Mutating a minibinder against DdrOP3

The target is DdrOP3, a helix-turn-helix transcriptional regulator from the Terrabacteria group. The sequence used here, possibly a single domain, is: MDERAKQILGRRVEETRKALGISKVDFCVAAGISRPYLDRIEDGTANFTLKVLFKIAPALGMTVSELLEGIE

Its binding site combines nonpolar side chains, exposed backbone and acidic residues, spread over helices and adjoining loops. The binder is an 83-residue minibinder that starts as: SLSRRPVSERTRRRFRRKVRRFIRAVRRKGDRLGRLFARLAERLLRRVERRGGRLTEEDFRGYRYAFRDLRRAARDARRRLAA

Backbone model:
């Protein structure tokens, strides 16, 4: 995943989480990821593995396909 | 492609019942964790309902997987809390 895709996806994760009113702490619980890793995701500096995408999307109440919409 | 065929109303209704059953179960716990997973499942349900009769078999498979993963996450979170 290139740098632009990571930035777009990270912003999307942050914006969606905030729109849902979910704290970082609660999001980490729902996704089963660490807080430092979530911080890197939202900053656009984390690499997204397929495994991580399948953890993140349900924690945003959506499918992986929906999460990746519009990303090459 | 057959993957773009609409999912029947009967199939959508069965899925909605499953998701609502999960929502009731996690809410019954009466804690913040249960409320969190209920909200996430409700969002999935709203997205399915928004598609309505236009929901394709391919898209539906995605929602089935997302719900399965959400249920797994709820079980894992409960296990972690009990430890």
């Amino acid at each position: 995943m290139d740098e632009r895709a990571k930035q777009i996806l990270g912003r999307r994760v942050e914006e969606t989480r905030k729109a849902l009113g979910i704290s970082k702490v609660d999001f980490c619980v729902a996704a089963g990821i660490s807080r430092p890793y979530l911080d890197r995701i939202e900053d656009g500096t984390a690499n997204f593995t397929l495994k991580v995408l399948f953890k993140i999307a349900p924690a945003l109440g959506m499918t992986v396909s929906e999460l990746l919409e519009g990303i090459e | 492609s057959l993957s773009r065929r609409p999912v029947s109303e009967r199939t959508r209704r069965r899925f909605r019942r499953k998701v609502r059953r999960f929502i009731r179960a996690v809410r019954r716990k009466g804690d913040r964790l249960g409320r969190l997973f209920a909200r996430l499942a409700e969002r999935l349900l709203r997205r399915v309902e928004r598609r309505g009769g236009r929901l394709t078999e391919e898209d539906f498979r995605g929602y089935r997987y997302a719900f399965r993963d959400l249920r797994r996450a709820a079980r894992d979170a409960r296990r972690r809390l009990a430890a």

Binding effects and structures here are model predictions, so experiments might show something different.

On the binder's second helix, L36, F37, L40 and L44 cover a largely nonpolar target surface that includes I22, A30 and A59 through M62. Binder R32 forms a salt bridge with target D26, while binder R47 and R51 pair with target E66. The binder's third helix rests on target P58, T63 and E66. Each candidate is made from the running best, initially this starting design, and compared with it.

The first candidate combines R43M and R80G and is predicted to be strongly deleterious. Methionine at 43 still touches target L20, but loses arginine's contact with target G61 and its hydrogen bond to the target L60 backbone. Binder R80 only grazes the target, so the lost bond is a plausible cause, although glycine could also destabilize the third helix.

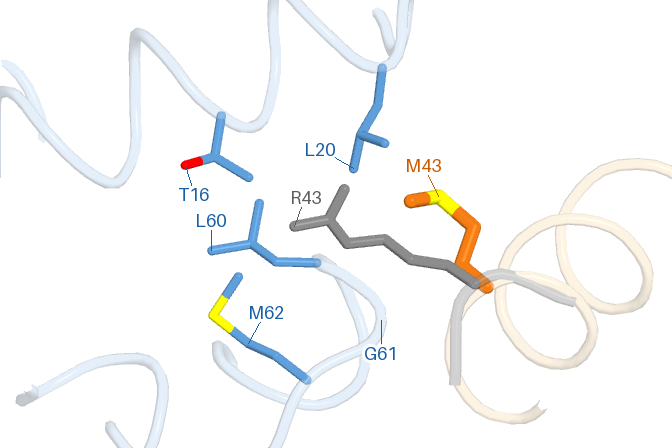
R43M beside target L20, L60 and G61, with the old side chain gray, the new one orange and target residues blue. Only one of the repeated predictions is pictured each time, with dashes for its possible hydrogen bonds; the description keeps to bonds found in a majority of the models.

For R47M with A77I, the predicted effect is strongly negative. Binder R47 lies against target M62 and pairs with target E66, whereas binder A77 hardly reaches target V29. Methionine cannot form that salt bridge, but the candidate cannot be placed reliably on the target, leaving the cause uncertain.

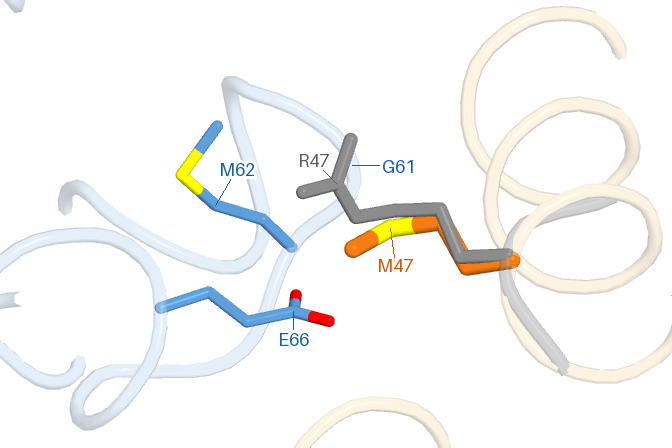
R47M overlaid on the earlier design's pose, near target G61, M62 and E66.

R39I is predicted to be neutral. The binder gives up a hydrogen bond to the target L20 backbone, while its L40 gains contact with target I22. Either the bond matters little or the new packing compensates. The mutation is not kept.

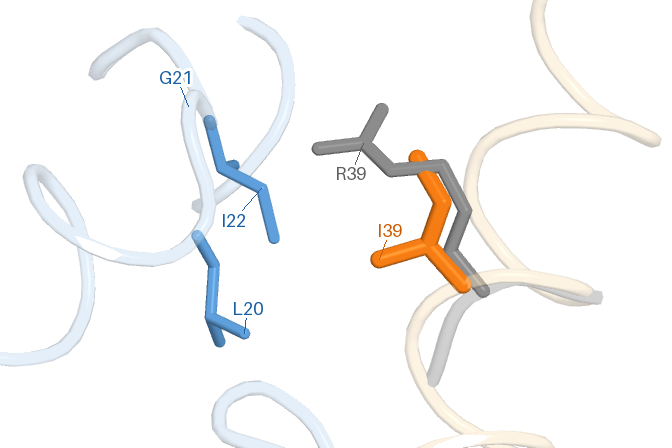
R39I near target L20, G21 and I22.

Pairing L36F with L44T has a strongly negative predicted effect. One mutation enlarges the leucine facing target I22 and D26, and the other puts a short, polar side chain where leucine meets target G61 and M62. No dependable binding arrangement emerges, so contacts cannot apportion the damage.

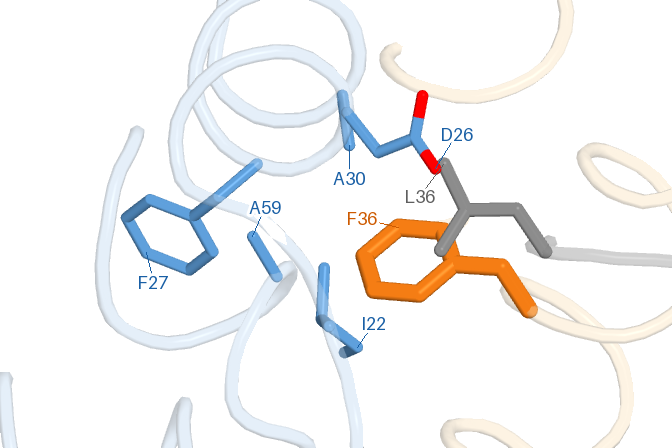
L36F among target I22, D26, F27, A30 and A59.

On its own, L44M is predicted to be neutral. Methionine holds on to target G61 but not M62, and binder R51 loses its salt bridge, suggesting some tolerance in this region. The starting design remains the running best.

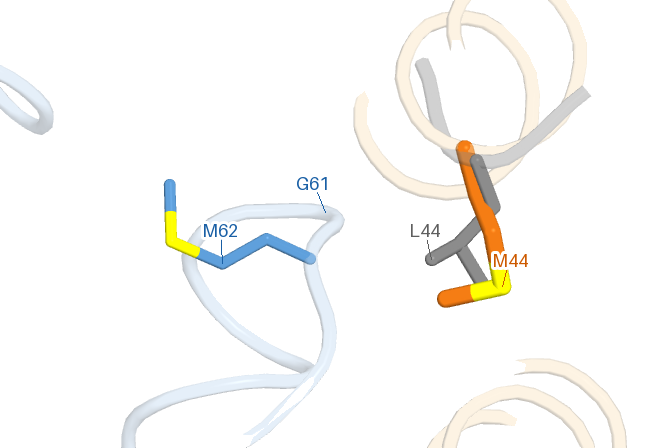
L44M beside target G61 and M62.

E42A together with Y65R is predicted to be beneficial, and both are carried forward. Binder position 42 makes no lasting target contact with either side chain. On the third helix, R65 reaches target F54, which the tyrosine does not steadily touch. Arginine can lie favorably against an aromatic ring, which may explain the gain, though neither mutation is tested alone.

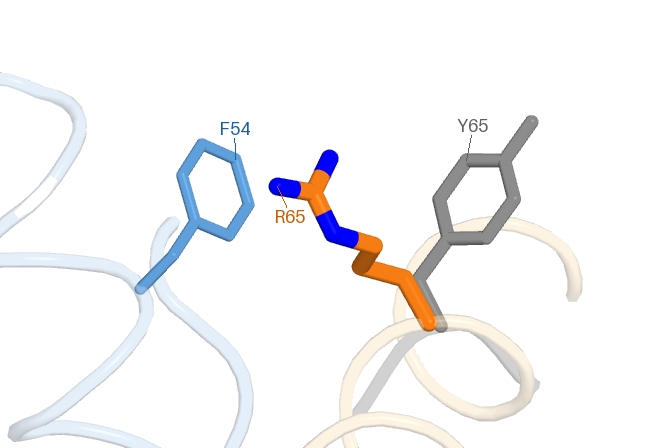
Y65R beside target F54.

The predicted effect of R51Y is negative. In the running best, binder R51 only brushes target E66, and tyrosine does the same. The contacts do not explain the decline, though removing a positive charge near a glutamate may contribute.

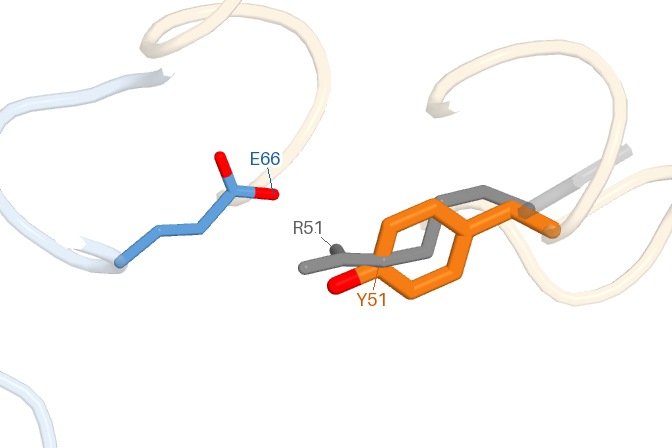
R51Y near target E66.

Tried alone, L36F is predicted to be strongly deleterious. The ring keeps contact with target I22 and trades target D26 for A30. Both side chains are hydrophobic, so the likely problem is shape: a broad, rigid ring may fit poorly where leucine sits comfortably.

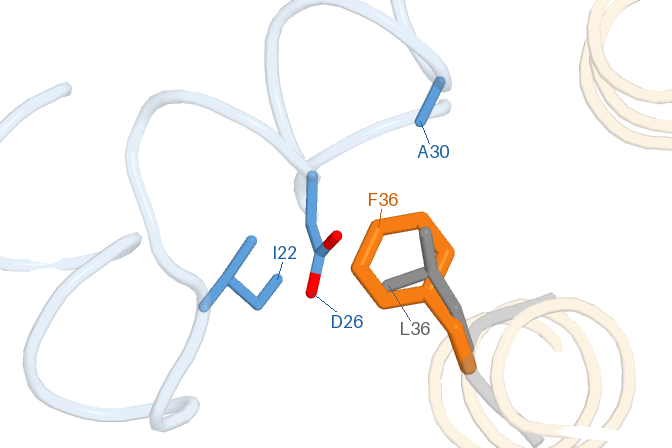
L36F with target I22, D26 and A30.

Combining L44G and A66K gives a strongly negative predicted effect. Binder K66 adds a salt bridge to target E66, but glycine abandons leucine's packing against target G61 and M62. Binder L40 and R43 also lose their hold on target L60. A new charge pair apparently cannot make up for disruption along this stretch.

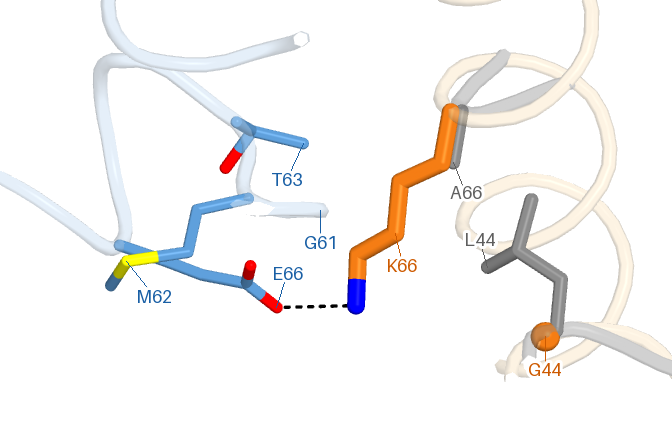
A66K and L44G near target G61, M62, T63 and E66, with the old binder overlaid on the new pose.

The candidate carrying F37W and L40M is predicted to be neutral and is set aside. Tryptophan stays against target A30 and donates a hydrogen bond to its backbone, while methionine retains target A59 but loses L60. The gain and loss may cancel, or both may be small.

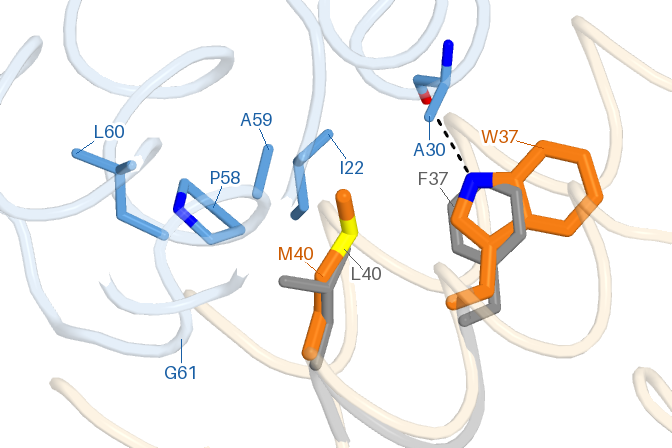
L40M and F37W near target I22, A30, A59 and L60.

L36F with A66S is predicted to be strongly deleterious. Binder S66 stays on target T63 and adds a hydrogen bond to the target M62 backbone, and binder F36 touches target I22, D26 and A30. These contacts do not account for the drop, but it matches the result for L36F alone. Since D26 contact survives here, the ring's bulk seems a better explanation than any missing contact.

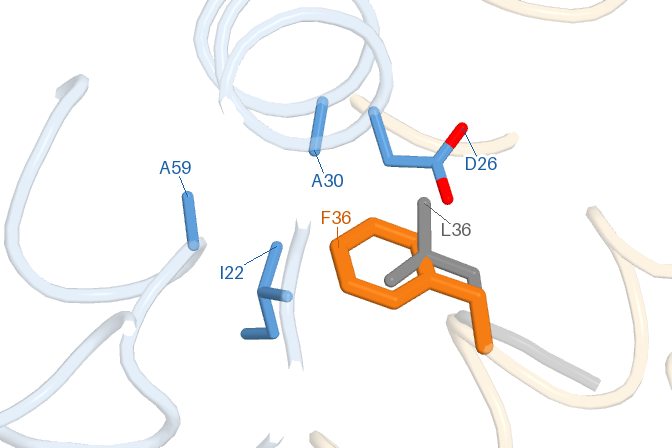
L36F among target I22, D26, A30 and A59.

Together, R43K and D69E have a neutral predicted effect and are not retained. Lysine reproduces arginine's contacts with target L20 and G61, along with the hydrogen bond to the target L60 backbone. Glutamate rests on target P58 as aspartate does. Conserved chemistry probably accounts for the unchanged outcome.

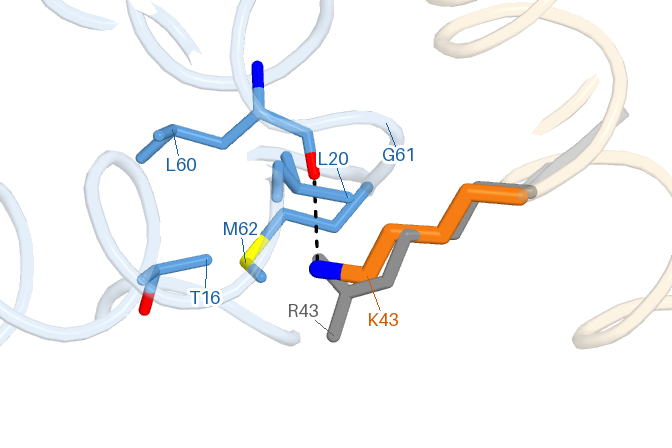
R43K beside target L20, L60 and G61.

For R43H plus L70Y, the predicted effect is strongly negative. Histidine still touches target L20 and G61 but lacks the bond to target L60. Tyrosine adds a hydrogen bond to the target P58 backbone, yet binder L40, L44 and A66 all lose packing. As with R43M, the missing L60 bond is a suspect, although the larger residue at 70 could also unsettle its neighbors.

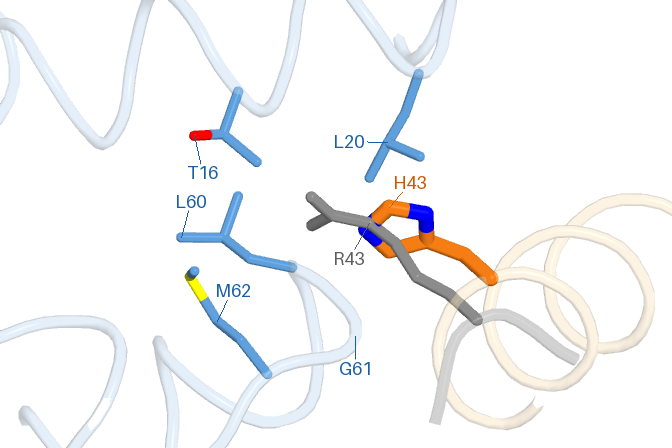
R43H near target L20, L60, G61 and M62.

L44M paired with D69F is predicted to be neutral, leaving the running best unchanged. Methionine again loses target M62, while phenylalanine extends from target P58 to F54. Because L44M alone is also neutral, the added aromatic contact seems to offer little.

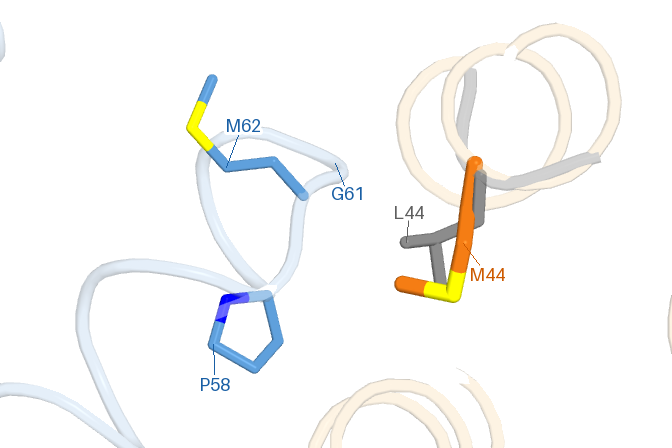
L44M with target P58, G61 and M62.

A73Q is predicted to be beneficial and joins the running best. Alanine at this third-helix position scarcely reaches target A30. The longer glutamine settles against it and hydrogen bonds to the target K55 backbone. This mutation is isolated, so it earns the credit, probably by spanning a gap with a side chain whose polar tip finds a partner.

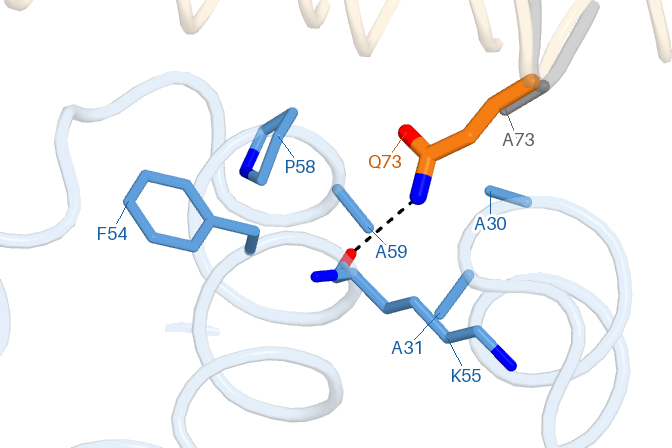
A73Q among target A30, F54, K55 and P58.

With L40I and R43N, the predicted effect is positive, and both are kept. Isoleucine stays on target A59 and exchanges target L60 for I22. Asparagine preserves the contact with target L20 and the hydrogen bond to the L60 backbone. A new hydrogen bond also joins the backbones of binder L44 and target G61, although L44 loses target M62. The more compact pair may let the helix approach the target loop more closely, but their contributions cannot be separated.

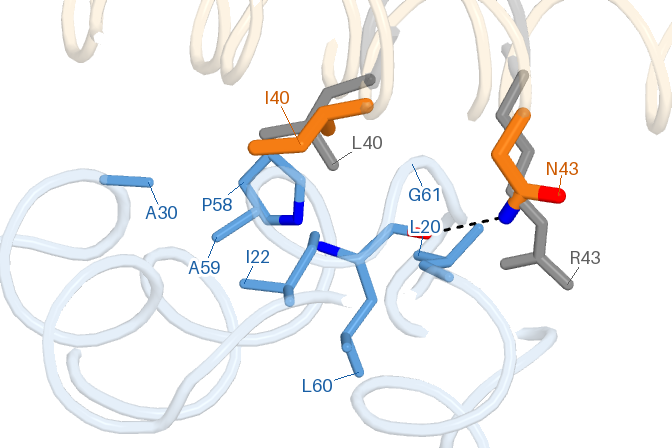
L40I and R43N near target L20, I22, A59, L60 and G61.

The best design overall carries L40I, E42A, R43N, Y65R and A73Q. It is predicted to be far better than the start, with a confidently modelled interface. Its sequence is: SLSRRPVSERTRRRFRRKVRRFIRAVRRKGDRLGRLFARIAANLLRRVERRGGRLTEEDFRGYRRAFRDLRRQARDARRRLAA

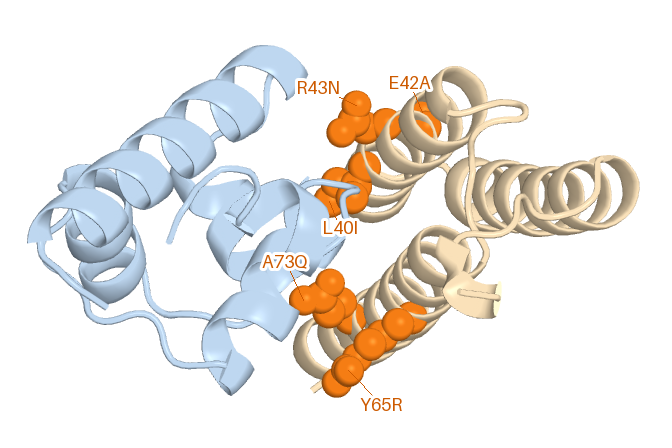
The final complex, with the target pale blue, the binder pale orange and side chains that differ from the start as orange spheres.

Against this target, the predictions favor a hydrophobic face on the binder's second helix: leucine at 36 and an aliphatic residue at 40 over target I22 and A59, an aromatic at 37 on target A30, and leucine or methionine at 44 on target G61. Binder position 43 does best with a donor that reaches the target L60 backbone, and it need not be charged. Binder arginines at 32, 47 and 51 complement target D26 and E66.

On the third helix, the predictions favor glutamine at 73 for the target K55 backbone and probably arginine at 65 against target F54, with binder Y63, A66 and L70 retained over target T63, E66 and P58. Binder positions 39 and 69 appear tolerant. The clearest things to avoid are phenylalanine at 36 and, less severely, tyrosine at 51. Paired mutations also argue against methionine or histidine at 43, glycine or threonine at 44, and removing the charge at 47.